Mutational analysis of a nanobody designed against a DUF4160 domain-containing protein

A histidine, set in a short loop between two strands, was the most distinctive residue of the site on the target, a DUF4160 domain-containing protein. A tryptophan and a proline lay near it, and a helix completed the surface. All structures and binding outcomes described here were predicted by computer rather than measured.

Target sequence: MPTVFRADGFRFFFYSNEGDPREPVHIHVMKGDGEAKFWLHPVSVARSSGFDARTQRRLAVLVAENASVIEKAWHDHFRD

Starting nanobody: EVQLVESGGGLVQAGGSLRLSCAASGFTVSDYPMGWYRQAPGKQRVVVASIFIDGFAVYANSVKGRFTISRDNAKNTVYLQMNSLKPEDTAVYYCARQADTGGYVRTSWGQGTQVTVSS

Computed backbone of the complex, before any changes:
């Protein structure tokens, strides 16, 4: 599960074998017992567990701010 | 049927402003995540801005502080206000809607509107 980047104590990553069938570009995030999944087209919450609404908004901001890094890493990792 | 029609693009000098419009039909814009994307020649289509169903907006770092996404539910339209434009903002801009269709998440795209920023 390669880490794409870290910010504010959150780890943003991909699962190594995700995408069979291949889903649209997305990113997973975790901190402690919390985890979430965000789509990028557009940026939106796919699911979230253990994060309150304020944290989900902060995570959405981080995903959008780092979208270019996420999309490049996605294509490099999955050869999309 | 779902349609997204972008307008408001054009040629503008660096430092200028434009407002893009995305007129939607076949659905209500406030019921779906909506966004703006751009694609420069030879490059991938990348995030510009997204607006959540509850109205919260997020931005790519390259446009934060300069661009504002908004919507007018009465006109069923999503906007992108672009200020302090730079040559690097030159691209075709696309409006996007995300929806779950038959158990698959998919994005509907408009035709795009060209924005050209000259120095």
């Amino acid at each position: 599960m390669p880490t794409v980047f870290r910010a504010d104590g959150f780890r943003f990553f991909f699962y190594s074998n995700e995408g069979d069938p291949r889903e649209p570009v997305h990113i997973h995030v975790m901190k402690g017992d919390g985890e979430a999944k965000f789509w990028l087209h557009p940026v939106s919450v796919a699911r979230s567990s253990g994060f309150d609404a304020r944290t989900q908004r902060r995570l959405a901001v981080l995903v959008a701010e780092n979208a270019s890094v996420i999309e490049k890493a996605w294509h490099d990792h999955f050869r999309d | 049927e779902v349609q997204l029609v972008e307008s408001g693009g054009g040629l503008v000098q660096a430092g200028g402003s434009l407002r893009l419009s995305c007129a939607a039909s076949g659905f209500t814009v406030s019921d779906y995540p909506m966004g703006w994307y751009r694609q420069a020649p030879g490059k991938q289509r990348v995030v510009v801005a997204s607006i959540f169903i509850d109205g919260f907006a997020v931005y790519a770092n390259s446009v934060k502080g300069r661009f504002t996404i908004s919507r007018d539910n009465a006109k069923n339209t999503v906007y992108l206000q672009m200020n302090s434009l730079k040559p690097e903002d030159t691209a075709v801009y696309y409006c996007a809607r995300q929806a779950d269709t038959g158990g698959y998440v998919r994005t509907s795209w408009g035709q795009g509107t060209q924005v050209t920023v000259s120095s």

Residues were numbered sequentially along each chain, without an antibody scheme. In the starting model, binder Y37, Q98, T107 and W109 surrounded that histidine, target H41. The binder's CDR2 lay across target V43, S44 and the helix, where binder D54 formed a salt bridge with target R57. Each mutant was made from the running best, initially the starting design, and all mutations were in the binder.

The first mutant carried F52L, replacing a CDR2 phenylalanine that rested against target V43, S44 and A60. Computationally, it bound more favorably than the starting design, and it became the running best. The leucine retained only the contact with target S44. The contacts did not explain the gain, although a smaller hydrophobic side chain may have been easier to accommodate.

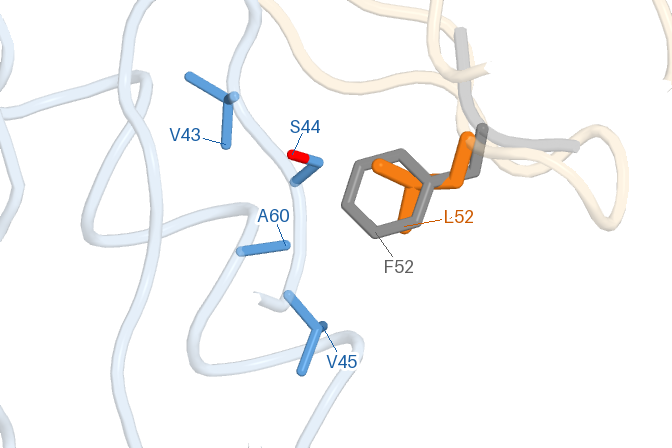
F52L beside target V43, S44, V45 and A60, with the old side chain in gray, the new one in orange and target residues in blue. Dashes in these pictures mark polar contacts in a single prediction; the text counts only contacts that most of the models share.

Q98N, Y104H and V105G were introduced together in CDR3. Binder Q98 had lain against target W39, H41 and P42, hydrogen bonding to the H41 backbone and to S44. Binder V105 had met target P24 and W39, while Y104 had no stable partner. The combination was predicted to benefit binding and was carried forward. N98 kept target W39 and P42, H104 and G105 only grazed the surface, and binder D100 gained a hydrogen bond to target W39. The loop may have settled differently, but no single mutation could be credited.

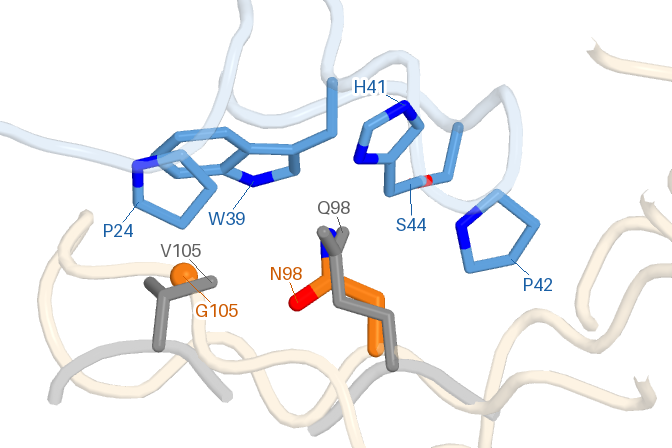
Q98N and V105G with target P24, W39, H41, P42 and S44.

P33Y replaced a CDR1 proline that sat against target S44. Compared with the running best, predicted binding was worse, and the proline stayed. The tyrosine still reached S44, but binder N98 lost its contact with target W39, suggesting that the large ring disturbed the neighboring CDR3.

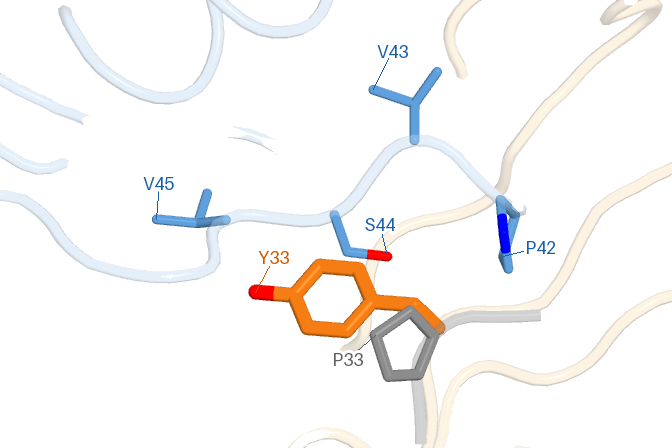
P33Y with target P42, V43, S44 and V45.

D100Y exchanged the CDR3 aspartate that both touched and hydrogen bonded to target W39. The prediction showed essentially no change from the running best, which was retained. The tyrosine lacked the hydrogen bond but lay against target P24 and W39, so added nonpolar contact may have offset the lost polar one.

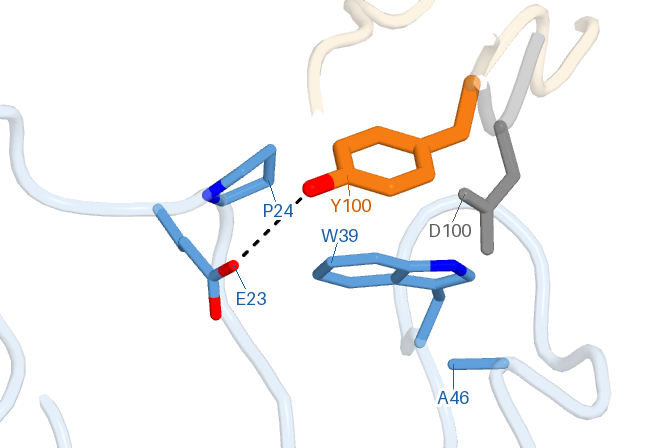
D100Y with target E23, P24, W39 and A46.

The next mutant combined N98L, D100N and H104Y in CDR3. All three original residues had met target W39: N98 along with P42, D100 through a hydrogen bond, and H104 only faintly, as it did E23. With these mutations introduced, the computed verdict was severe impairment, and none was kept. The mutant could not be placed reliably on the target, which left the cause unresolved.

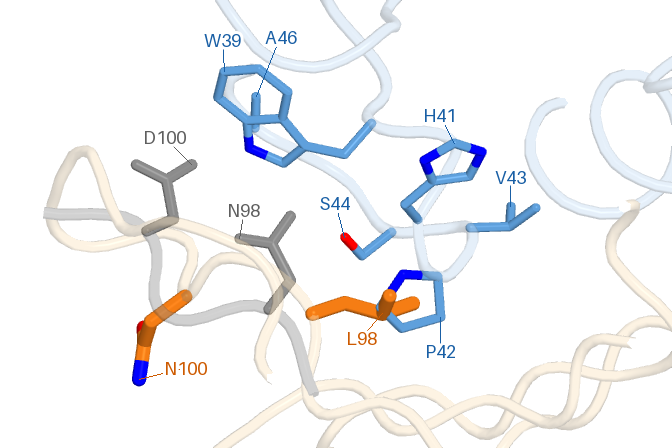
N98L and D100N, laid onto the earlier design's pose, with target W39, H41, P42 and S44.

A96L enlarged a CDR3 alanine that scarcely reached target P42. In the computation, this binder bound far more favorably than the running best and took its place. The leucine pressed against both target H41 and P42. Binder Y37 gained a hydrogen bond to target E71, while Y37 and N98 gave up their contacts with P42. The leucine probably filled space beside the target loop that a methyl group had left open.

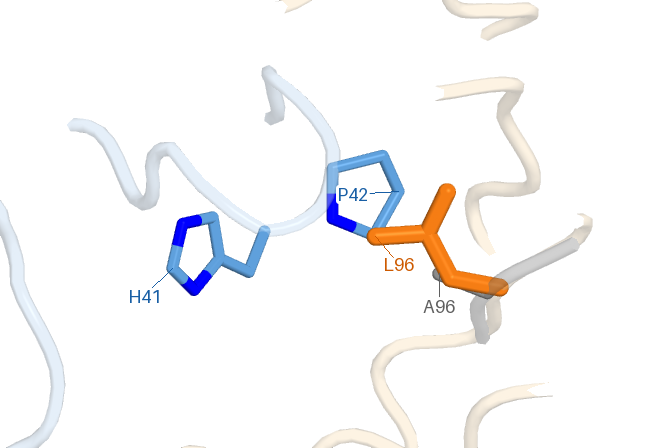
A96L with target H41 and P42.

G35E, D54N and D100N altered one residue in each CDR. Binder G35 had lightly touched target P42, D54 had paired with target R57, and D100 by now only brushed target W39. The set was predicted to be highly detrimental and was discarded. No dependable pose emerged. Losing the salt bridge and placing a charge near the target proline were both plausible causes, but they could not be separated.

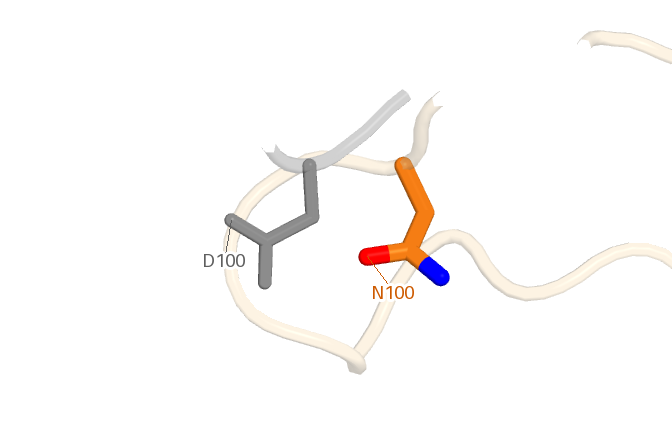
D100N, laid onto the earlier design's pose, with no target residue close enough to be drawn.

Another mutant joined M34L in CDR1 to D54N and L96F. Binder M34 had made marginal contact with target P42, D54 had bridged to target R57, and L96 had covered target H41 and P42. Against the running best, modelled binding was far worse, and the mutant was set aside. Its placement was too uncertain to assign contacts. The rigid phenyl ring may have crowded the loop, although the missing charge at position 54 was again a candidate.

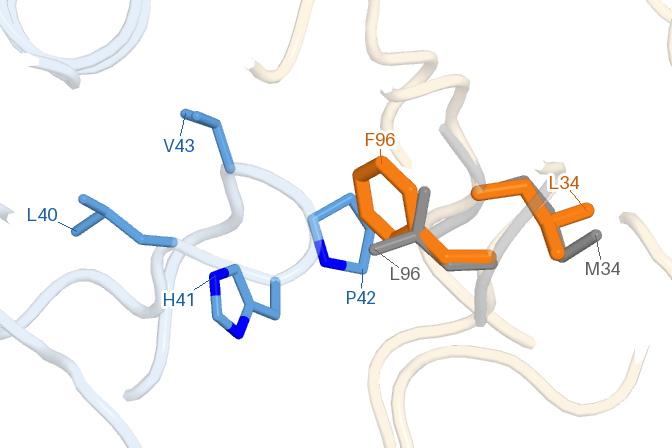
L96F and M34L, laid onto the earlier design's pose, with target L40, H41, P42 and V43.

N98T replaced the CDR3 asparagine, which at this stage leaned on target W39. The result was no appreciable change in predicted binding, so N98 remained. Threonine preserved that contact and added a hydrogen bond to the backbone of target H41. Such a bond may gain little when it merely replaces bonds to water.

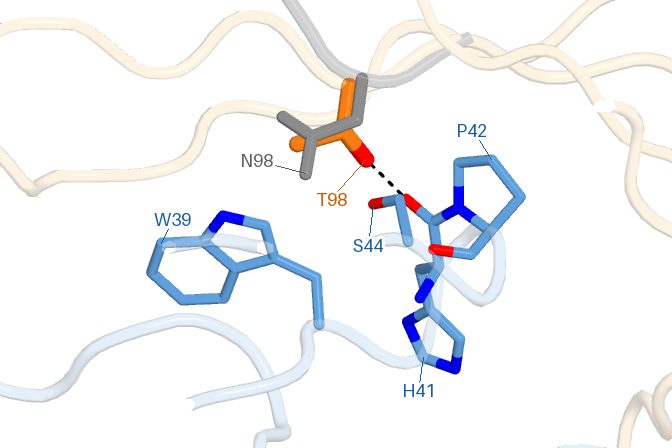
N98T with target W39, H41, P42 and S44.

G105V restored the starting residue at a CDR3 position where glycine skimmed target P24 and W39. The computed verdict was no real change, and the glycine was kept. Valine made fuller contact with both residues, apparently to little effect, which suggested that its earlier removal had not alone produced the gain of the CDR3 triple mutant.

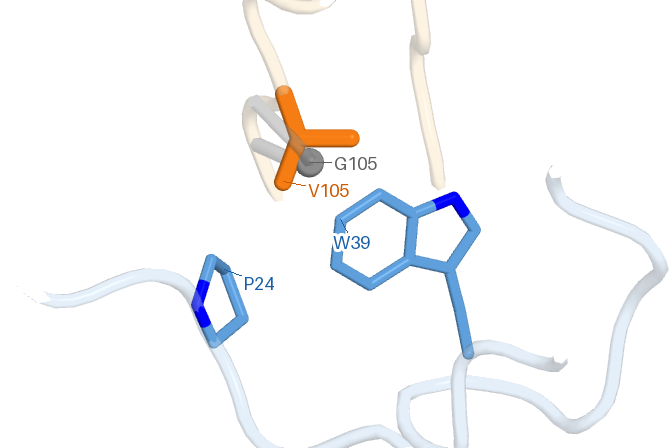
G105V with target P24 and W39.

L52D, L96V and H104Y were tested together. Binder L52 had rested on target S44, L96 on target H41 and P42, and H104 loosely on target E23 and W39. Computationally, this mutant bound far less favorably than the running best, and it was dropped. D52 found no lasting partner, V96 still met H41 and P42, and Y104 only grazed E23. The salt bridge from binder D54 to target R57 disappeared, as did the hydrogen bond from binder T107 to the H41 backbone. A second carboxylate near D54 may have unsettled CDR2, though no mutation was isolated.

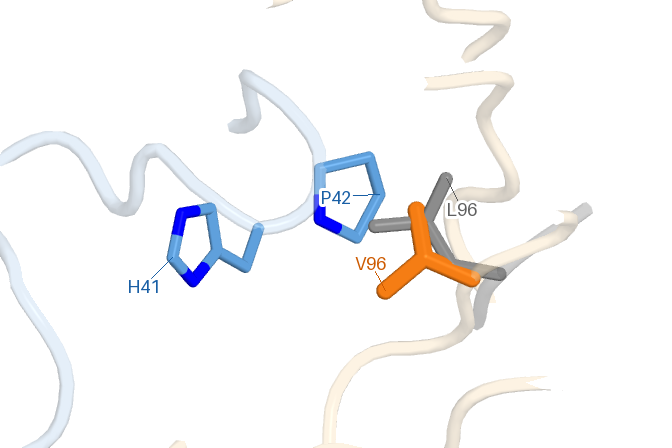
L96V with target H41 and P42.

G105I returned to the CDR3 glycine at the fringe of target P24 and W39. It was predicted to be neutral for binding and was not adopted. Isoleucine lay against both residues, while binder N98 lost its contact with W39. As with valine, extra hydrophobic surface here seemed to bring no net benefit.

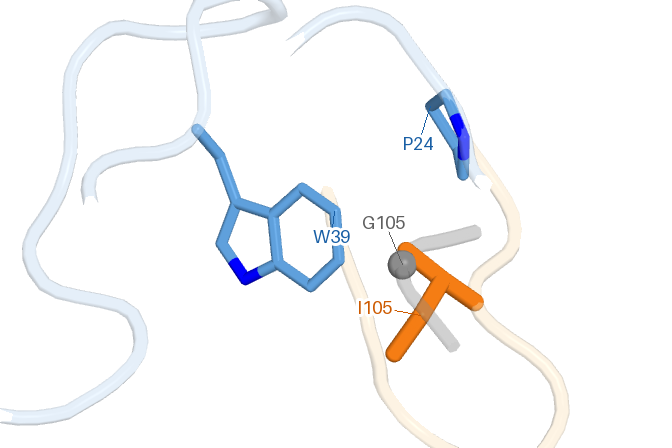
G105I with target P24 and W39.

M34W enlarged the CDR1 methionine that hardly reached target P42. The mutant was computed to be about equivalent to the running best, which stood. Tryptophan touched P42 just as faintly, consistent with a side chain directed mostly away from the interface.

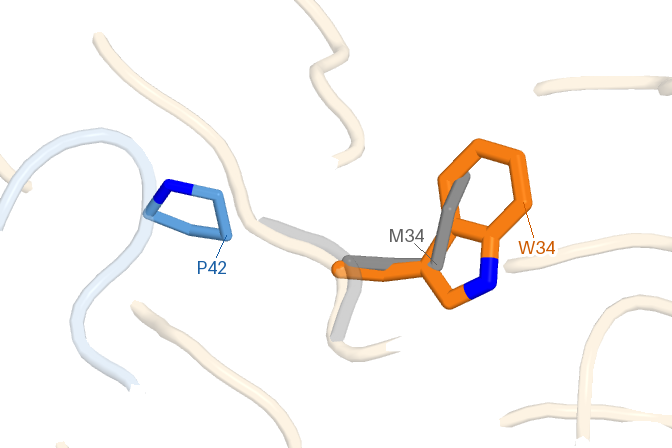
M34W with target P42.

P33L and G35F in CDR1 were combined with F56Q in CDR2. Binder P33 had contacted target S44, G35 had just reached target P42, and F56 had lain on target R57 and V61. The prediction was a large regression, and the mutations were rejected. No trustworthy pose was obtained, so crowding by the larger CDR1 residues and loss of aromatic contact with the helix remained conjectures.

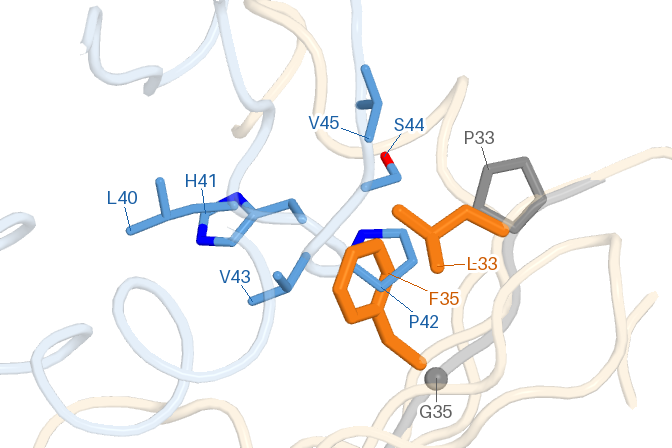
P33L and G35F, laid onto the earlier design's pose, with target residues L40 through V45.

N98S shortened the CDR3 residue that bordered target W39. With serine introduced, predicted binding was essentially unchanged, and asparagine was retained. Serine no longer met W39 and only brushed target H41 and P42. Together with the threonine result, this implied that the position tolerated several small polar residues.

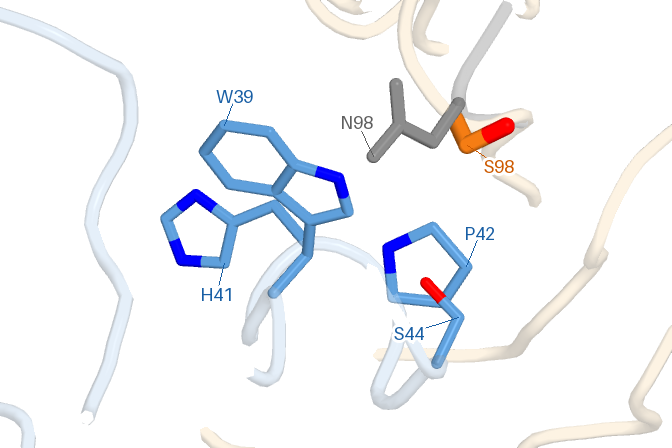
N98S with target W39, H41, P42 and S44.

F56Q was also combined with D100Y and G105V. Binder F56 had covered target R57 and V61, whereas D100 had lightly touched target W39, and G105 both P24 and W39. This mutant was modelled to bind far less favorably than the running best and was not kept. Q56 touched R57 and hydrogen bonded to its backbone but lost V61. Y100 settled on W39, V105 met P24 and W39, and binder N98 shifted from W39 to target P42 and the H41 backbone. D100Y and G105V had each been neutral alone, the former in an earlier background, so loss of the phenyl ring was the likeliest cause, although a joint effect remained possible.

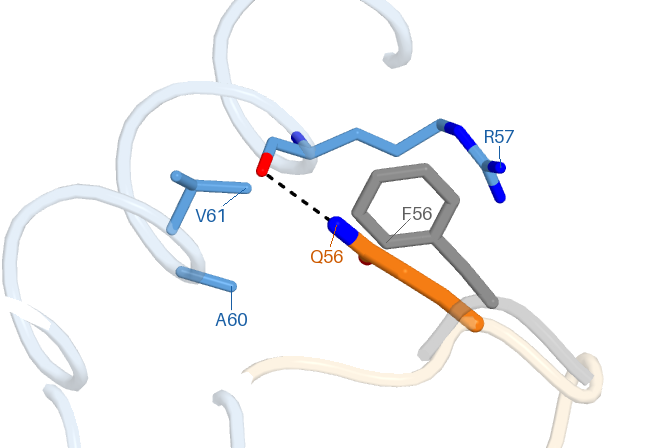
F56Q with target R57, A60 and V61.

The best design overall carried F52L, A96L, Q98N, Y104H and V105G. It was predicted to bind far better than the starting nanobody, with a confidently modelled interface.

Final nanobody: EVQLVESGGGLVQAGGSLRLSCAASGFTVSDYPMGWYRQAPGKQRVVVASILIDGFAVYANSVKGRFTISRDNAKNTVYLQMNSLKPEDTAVYYCLRNADTGGHGRTSWGQGTQVTVSS

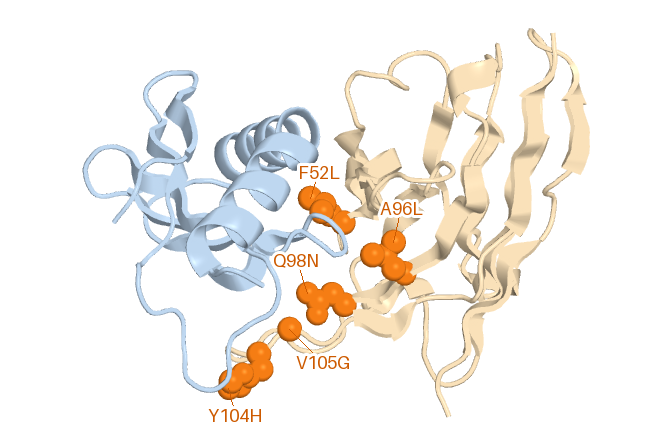
The final complex, with the target in pale blue, the binder in pale orange and the side chains that differ from the start as orange spheres.

Taken together, the predictions favored a binder that enclosed the target loop while holding the adjacent helix. At the loop they favored leucine at binder position 96 against target H41 and P42, with aromatic Y37 and W109 also flanking H41. Binder Y37, S50 and T107, which were never varied, supplied hydrogen bonds to the loop's backbone. Beside target S44, leucine was preferred to phenylalanine at position 52, and proline to tyrosine at 33. On the helix, the favored design kept acidic D54 opposite target R57, aromatic F56 and hydrophobic V58 over target V61, and basic K64 opposite target E65.

Near target W39, small polar residues sufficed at binder position 98, and added bulk at 100 or 105 brought no predicted gain. The changes to avoid, with the caution that each was seen only in combination, were neutralizing D54, making position 56 polar, placing an acid at 52, replacing G35 with a large or charged residue, and exchanging L96 for valine or phenylalanine.